Interviewer: The target is a DGC domain containing protein from Bacillota: MEENRSIEQGLIYLVACSGACSNFGQLSARVMSRLGKEKYGKPFCLAGLGAHLPRFIERGKQGSFIVIDGCPQQCALKTVEHAGMKSVKSIVIAQLGVEKKTGSFEISPEEVERVFEQVRRLLNEEADLHSLSEA
The starting minibinder is: NSLFKFRKTNAKIHQRRLLKRAKKLLKKAKSGKTKKKAKKLIKKLKALKKKIKKVTEDNIDAISDEADDLLDFDIDLIEEIN

Computed backbone of the complex, before any changes:
């Protein structure tokens, strides 16, 4: 019975890529904000983890991270891992059919909605897997 | 439905972790003032546990906000003891 216990998640935090050079940074942030508004987790400051600020490290230890990266470099995921935090899901927007637009910061509401829905679906599958009522 | 169940389970785990830490902080506390704060945190966390057992979709946001406040309280105690 004990060996069948799923991974304990506790508090769920959300972090997003801070990419400055393309639409991926803004899109990642907007998707994270929508996830937070829909209560999939609590938005968390990635920079606080990157700087290893003691208060951010201590808060982060109390939970697990859902990481929204823009590109395959996965800078946000690497930041989370370097800080010693636990990631439970890592998503790369480029892998969801989003075209990179260097120097563009205009984000289509339709694209935000499409990407958010794809991410939400992936997270709902994760929530089902961690529910004790899921057999 | 599944998001609510996920949030409820996570809240239970979070409260359990916070309570365990608060009890450790009480043992580490050197001053009577710090011990009193740790006891206050423990009392609030025990009350939160009862609220989480009866949580509904209507009040889970408020319970999450209370848990966030208690996390800040816990961190304040850690900083005071260190």
């Amino acid at each position: 019975m004990e060996e069948n216990r799923s991974i304990e998640q506790g508090l769920i935090y959300l972090v997003a890529c801070s990419g400055a050079c393309s639409n991926f940074g803004q899109l990642s942030a907007r998707v994270m904000s929508r996830l937070g508004k829909e209560k999939y987790g609590k938005p968390f400051c990635l920079a606080g983890l990157g700087a290893h600020l003691p208060r951010f490290i201590e808060r982060g230890k109390q939970g697990s991270f859902i990481v929204i990266d823009g590109c395959p470099q996965q800078c946000a995921l690497k930041t989370v891992e370097h800080a010693g935090m636990k990631s439970v899901k890592s998503i790369v927007i480029a892998q969801l059919g989003v075209e990179k637009k260097t120097g563009s910061f205009e984000i289509s509401p339709e694209e935000v909605e499409r990407v958010f829905e794809q991410v939400r679906r992936l997270l709902n599958e994760e929530a089902d897997l961690h529910s004790l009522s899921e057999a | 439905n599944s998001l609510f169940k996920f949030r409820k389970t996570n809240a239970k785990i979070h409260q359990r972790r916070l309570l365990k830490r608060a009890k450790k902080l009480l043992k580490k506390a050197k001053s009577g003032k710090t011990k009193k704060k740790a006891k206050k945190l423990i009392k609030k966390l025990k009350a939160l546990k009862k609220k989480i057992k009866k949580v509904t979709e209507d009040n889970i946001d408020a319970i999450s906000d209370e848990a966030d406040d208690l996390l800040d309280f816990d961190i304040d105690l850690i900083e005071e003891i260190n």

Designer: Every structure and binding outcome here comes from prediction, not measurement.

Interviewer: If the binder's Asp61→Ala mutation is made, does predicted binding suffer?

Designer: Yes, badly. Asp61, in helix 3, only grazes the target's Lys39, yet with alanine no reliable binding pose emerges. So slight a contact doesn't explain the loss.

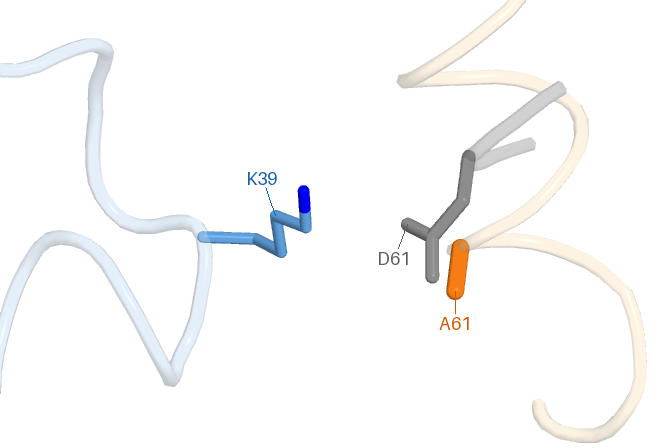
Asp61→Ala near Lys39, with the old side chain gray, the new one orange and target residues blue. These views use one predicted model apiece and draw its polar contacts as dashes; only those that persist from model to model count as bonds in the text.

Interviewer: Is Ile13→Val expected to keep, gain or lose binding?

Designer: It is likely to keep it. In helix 1, isoleucine rests against the target's Glu8 and Gly10; valine does too, and adds Gln9. The smaller branched side chain seems sufficient, but the starting design stays.

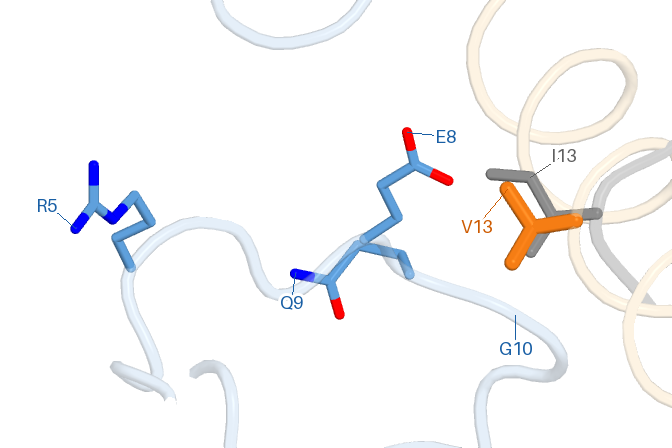
Ile13→Val with target residues Glu8, Gln9 and Gly10.

Interviewer: Is Asp68→Glu expected to enhance or reduce affinity?

Designer: It is expected to reduce it. Either acid in this helix 3 position packs against the target's Lys42 and forms a salt bridge with it, and binder Ser2 even gains packing on target Asp128. The contacts don't account for the drop.

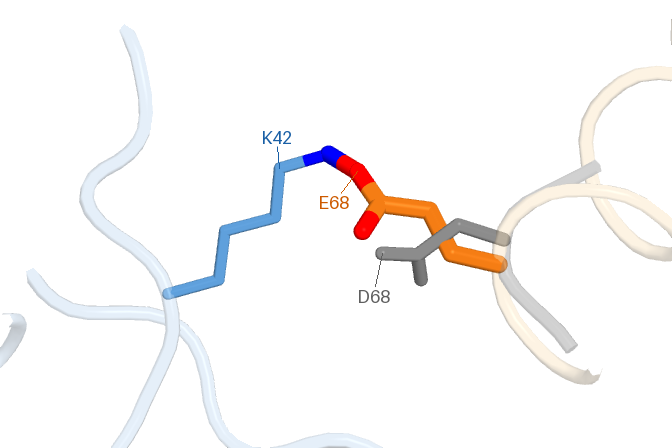
Asp68→Glu beside the target's Lys42.

Interviewer: Is predicted binding worse or better with Asp76→Ser?

Designer: Neither, it is about the same. Serine gives up a salt bridge from helix 3 to the target's Arg55 and makes no lasting contact. The bridge looks dispensable, perhaps because binder Glu79 also pairs with Arg55. Asp76 stays, as nothing is gained.

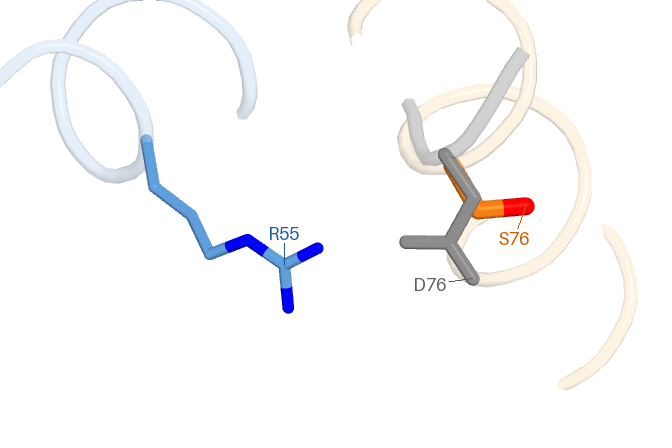
Asp76→Ser near the target's Arg55.

Interviewer: Does Arg17→Glu gain or lose affinity against the best design so far?

Designer: It loses predicted affinity. Arg17, in helix 1, forms a salt bridge with the target's Glu8, although it also sits near the like-charged Lys86. Glutamate holds no steady contact, and new links from binder Arg21 to target Gln62 don't compensate. Pairing with Glu8 probably matters more than avoiding Lys86.

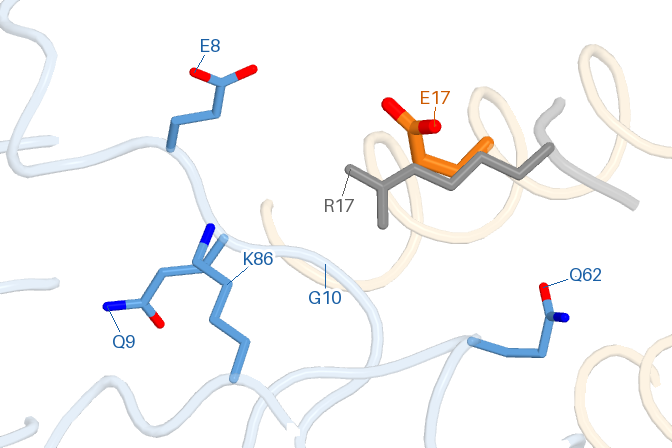
Arg17→Glu with target residues including Glu8, Gln62 and Lys86.

Interviewer: Should Leu71→Phe be considered a downgrade?

Designer: Yes, a large predicted downgrade. Leucine in helix 3 lies against the target's Arg59 and Gln62, whereas the phenylalanine design cannot be placed with confidence. A rigid ring may be too bulky there.

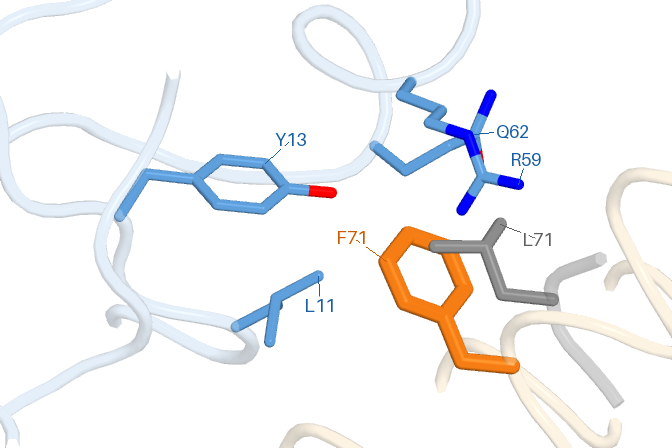
Leu71→Phe among the target's Leu11, Tyr13, Arg59 and Gln62.

Interviewer: Would binding suffer with Arg7→Tyr?

Designer: Yes, it is predicted to. Arg7, in helix 1, packs against the target's Lys39, and with tyrosine the pose becomes uncertain. A flexible chain may lie alongside lysine more easily than a ring does.

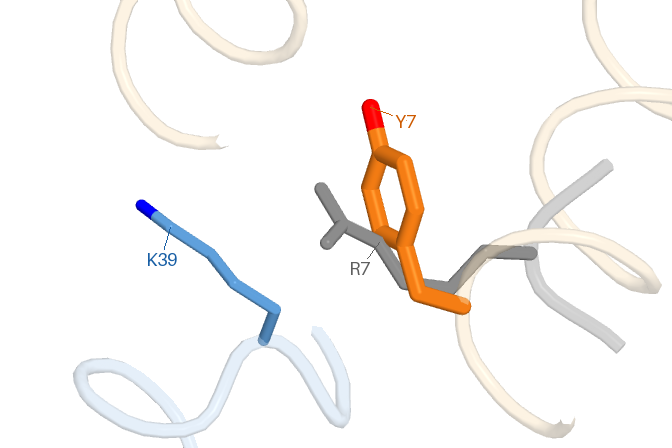
Arg7→Tyr beside the target's Lys39.

Interviewer: What is expected of Ile75→Val: binding kept, gained or lost?

Designer: It is likely to gain binding. Isoleucine in helix 3 touches the target's Arg55, Glu58 and Arg59. Valine keeps Arg55 and Glu58 only, and binder Phe6 loses its packing on target Gln9. A smaller side chain might seat the helix better, though the contacts don't show why. This becomes the best design so far.

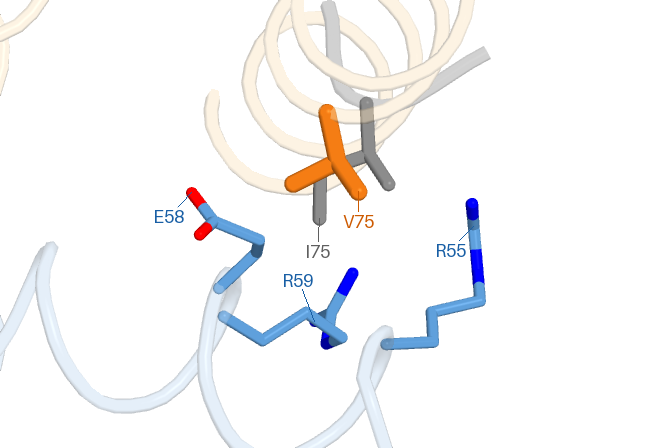
Ile75→Val with the target's Arg55, Glu58 and Arg59.

Interviewer: On that design, is Arg21→Tyr affinity-enhancing or affinity-reducing?

Designer: It is expected to be strongly reducing. From helix 1, Arg21 forms a salt bridge with the target's Glu58 and leans on Gln62. Tyrosine leaves no dependable pose, plausibly because it cannot supply the positive charge.

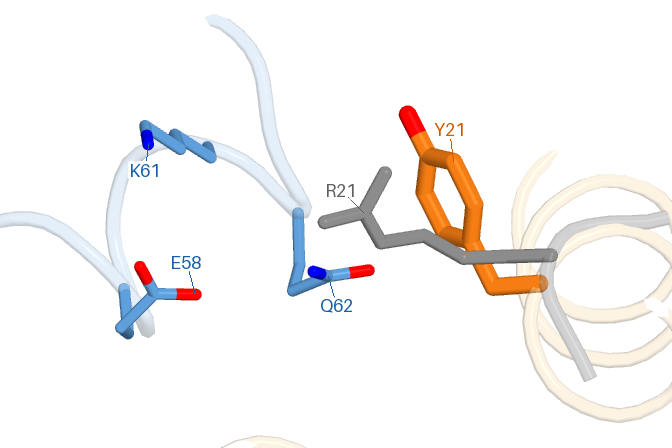
Arg21→Tyr near the target's Glu58, Lys61 and Gln62.

Interviewer: Is modelled binding worse or better with Phe6→Trp?

Designer: Better. By now Phe6, in helix 1, only brushes the target's Gln9, Tyr40 and Ala127. Tryptophan packs against Ile12, Tyr40 and Leu129, so its larger ring appears to fill a hydrophobic patch. Elsewhere, binder Arg21 gains a hydrogen bond to target Gln62, while binder Asp74 comes near the like-charged target Glu58. Trp6 is carried forward with Val75.

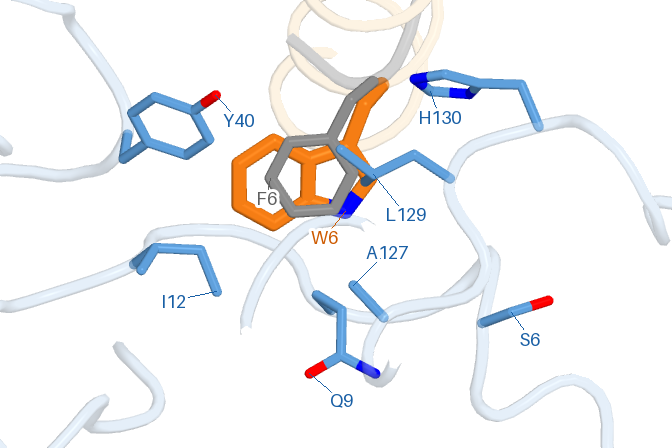
Phe6→Trp with target residues including Ile12, Tyr40 and Leu129.

Interviewer: Does Asp72→Gln gain or lose affinity?

Designer: It loses affinity in the prediction. Asp72, in helix 3, forms salt bridges with the target's Arg55 and Arg59, which neutral glutamine hardly reaches. Binder Glu79 gains packing on Arg55, but binder Leu71 slips off Arg59 and Val75 off Arg55. The negative charge seems to anchor this stretch.

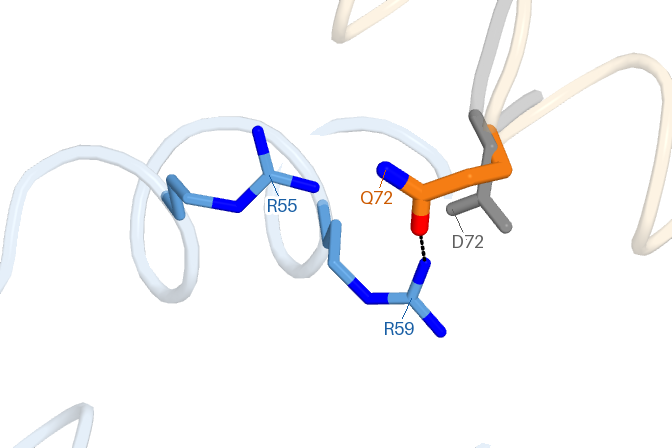
Asp72→Gln with the target's Arg55 and Arg59.

Interviewer: Is Ile78→Pro a downgrade from the best design so far?

Designer: Yes, a severe one, as computed. Isoleucine packs against the target's Glu58, and with proline no convincing pose is found. Proline lacks the backbone hydrogen a helix relies on, so it probably distorts helix 3.

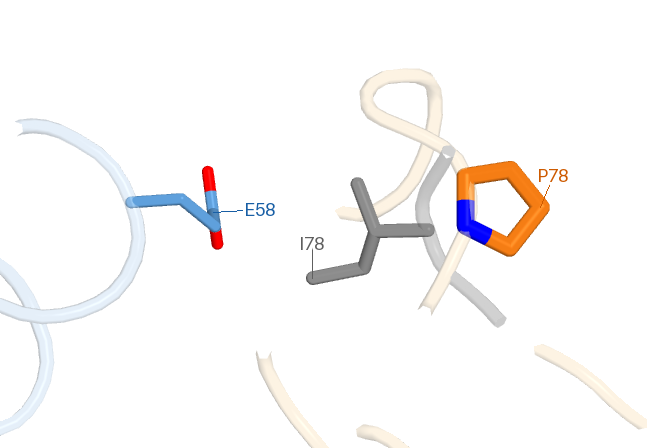
Ile78→Pro, laid onto the earlier design's pose, beside the target's Glu58.

Interviewer: If Ser64→Glu is made, does binding suffer?

Designer: No, it is predicted to improve. Neither residue in this helix 3 position makes steady contact with the target, so the effect is presumably indirect. Binder Arg21 trades its hydrogen bond with target Gln62 for one with the Glu58 backbone, binder Val75 regains target Arg59, and binder Asp74 no longer crowds Glu58. Glu64 joins the best design so far.

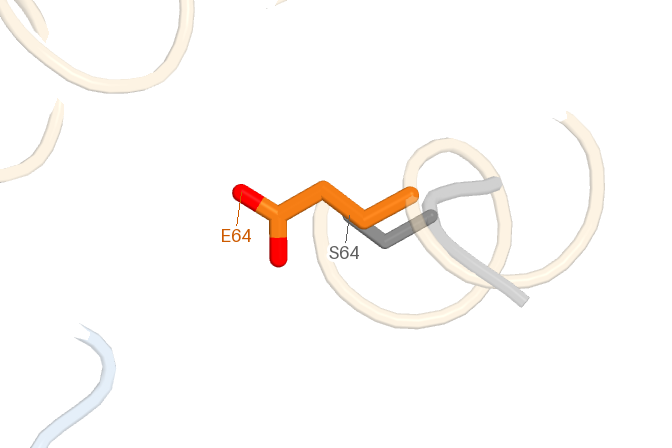
Ser64→Glu, with no target residue close enough to draw.

Interviewer: Is Asn10→Arg expected to keep, gain or lose binding?

Designer: It is likely to lose binding. Asparagine in helix 1 rests on the target's Gly10. Arginine adds packing on Ile12 and hydrogen bonds to the backbone of Lys39 and Tyr40, while binder Trp6 picks up target Glu126 and binder Arg16 pairs with target Glu8. But Trp6 leaves Tyr40, and binder Arg17 and Arg21 lose their hydrogen bonds to the target backbone at Gln9 and Glu58. The long side chain seems to unsettle its neighbors.

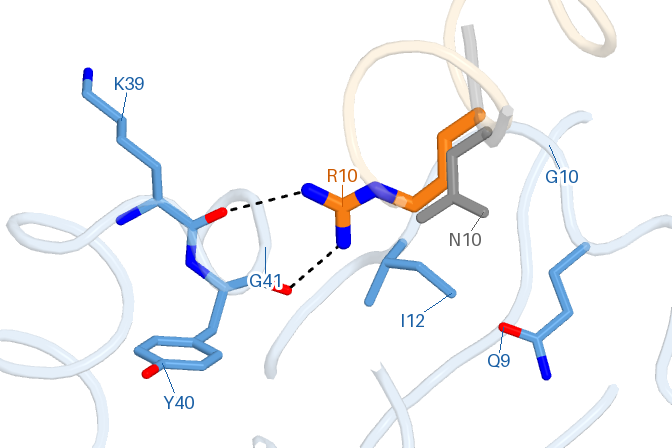
Asn10→Arg with target residues including Gly10, Ile12, Lys39 and Tyr40.

Interviewer: Does Leu3→His enhance or reduce affinity?

Designer: It is expected to do neither. Leucine in helix 1 packs on the target's Tyr40. Histidine keeps that, touches Lys39 and hydrogen bonds to the Glu38 backbone, without a clear benefit. Leu3 stays.

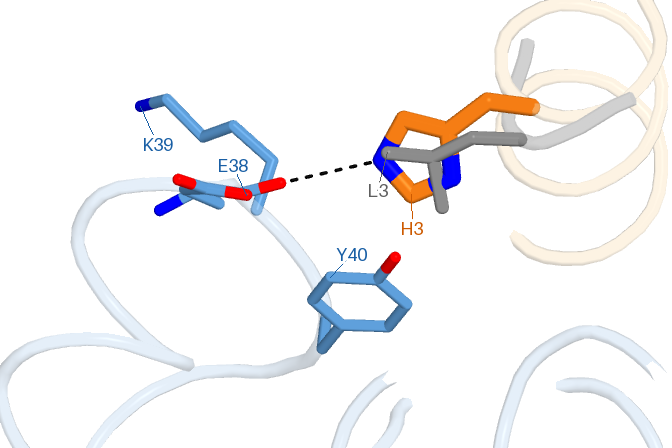
Leu3→His with the target's Glu38, Lys39 and Tyr40.

Interviewer: On the current design, is predicted binding worse or better with Asp68→Glu?

Designer: Worse. Aspartate now packs against the target's Lys42 and forms a salt bridge with Arg59. Glutamate bridges to both but loses the packing. Since it also fared worse earlier with that packing intact, the shorter acid may simply fit better, for reasons the contacts leave unclear.

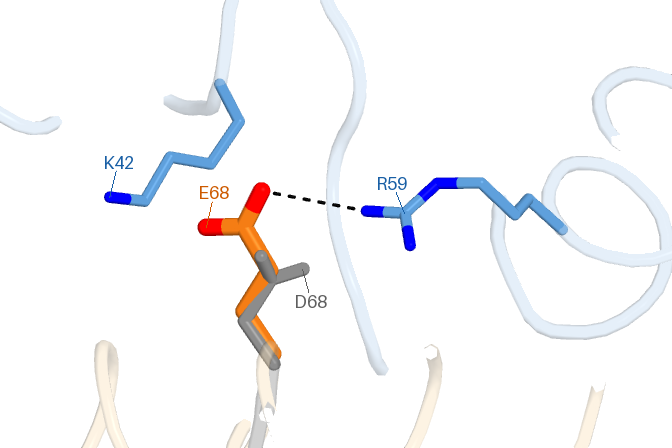
Asp68→Glu with the target's Lys42 and Arg59.

Interviewer: Which design is best overall?

Designer: The one combining Ile75→Val, Phe6→Trp and Ser64→Glu. It has a confidently modelled interface and far better predicted binding than the start: NSLFKWRKTNAKIHQRRLLKRAKKLLKKAKSGKTKKKAKKLIKKLKALKKKIKKVTEDNIDAIEDEADDLLDFDVDLIEEIN

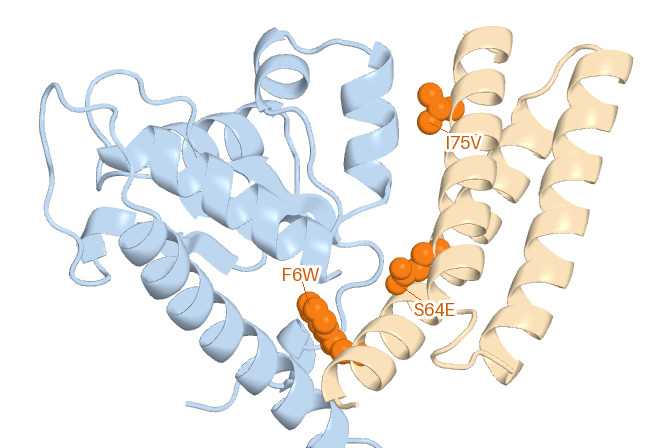
The final complex, with the target pale blue, the binder pale orange and the changed side chains as orange spheres.

Interviewer: What does this target want from a binder?

Designer: On binder helix 1, the predictions favor a large aromatic at position 6, where tryptophan ends up against the target's Ile12, Tyr40, Ala127 and His130. They favor arginine at 7 beside target Lys39, at 17 by the Glu8 and Gln9 loop, and at 21 opposite Glu58, with compact asparagine at 10.

On helix 3, they favor aspartate at 68 and 72, facing the target's basic Lys42, Arg55 and Arg59, and modest aliphatic side chains: Leu71, Val75 and Ile78. Asp61 and Glu64 are preferred too, despite little or no direct contact. Positions 3, 13 and 76 tolerate the substitutions tried.

They argue against the aromatic rings tried at 7, 21 and 71, longer side chains at 10 and 68, reversing the charge at 17, removing it at 61 or 72, and proline within helix 3.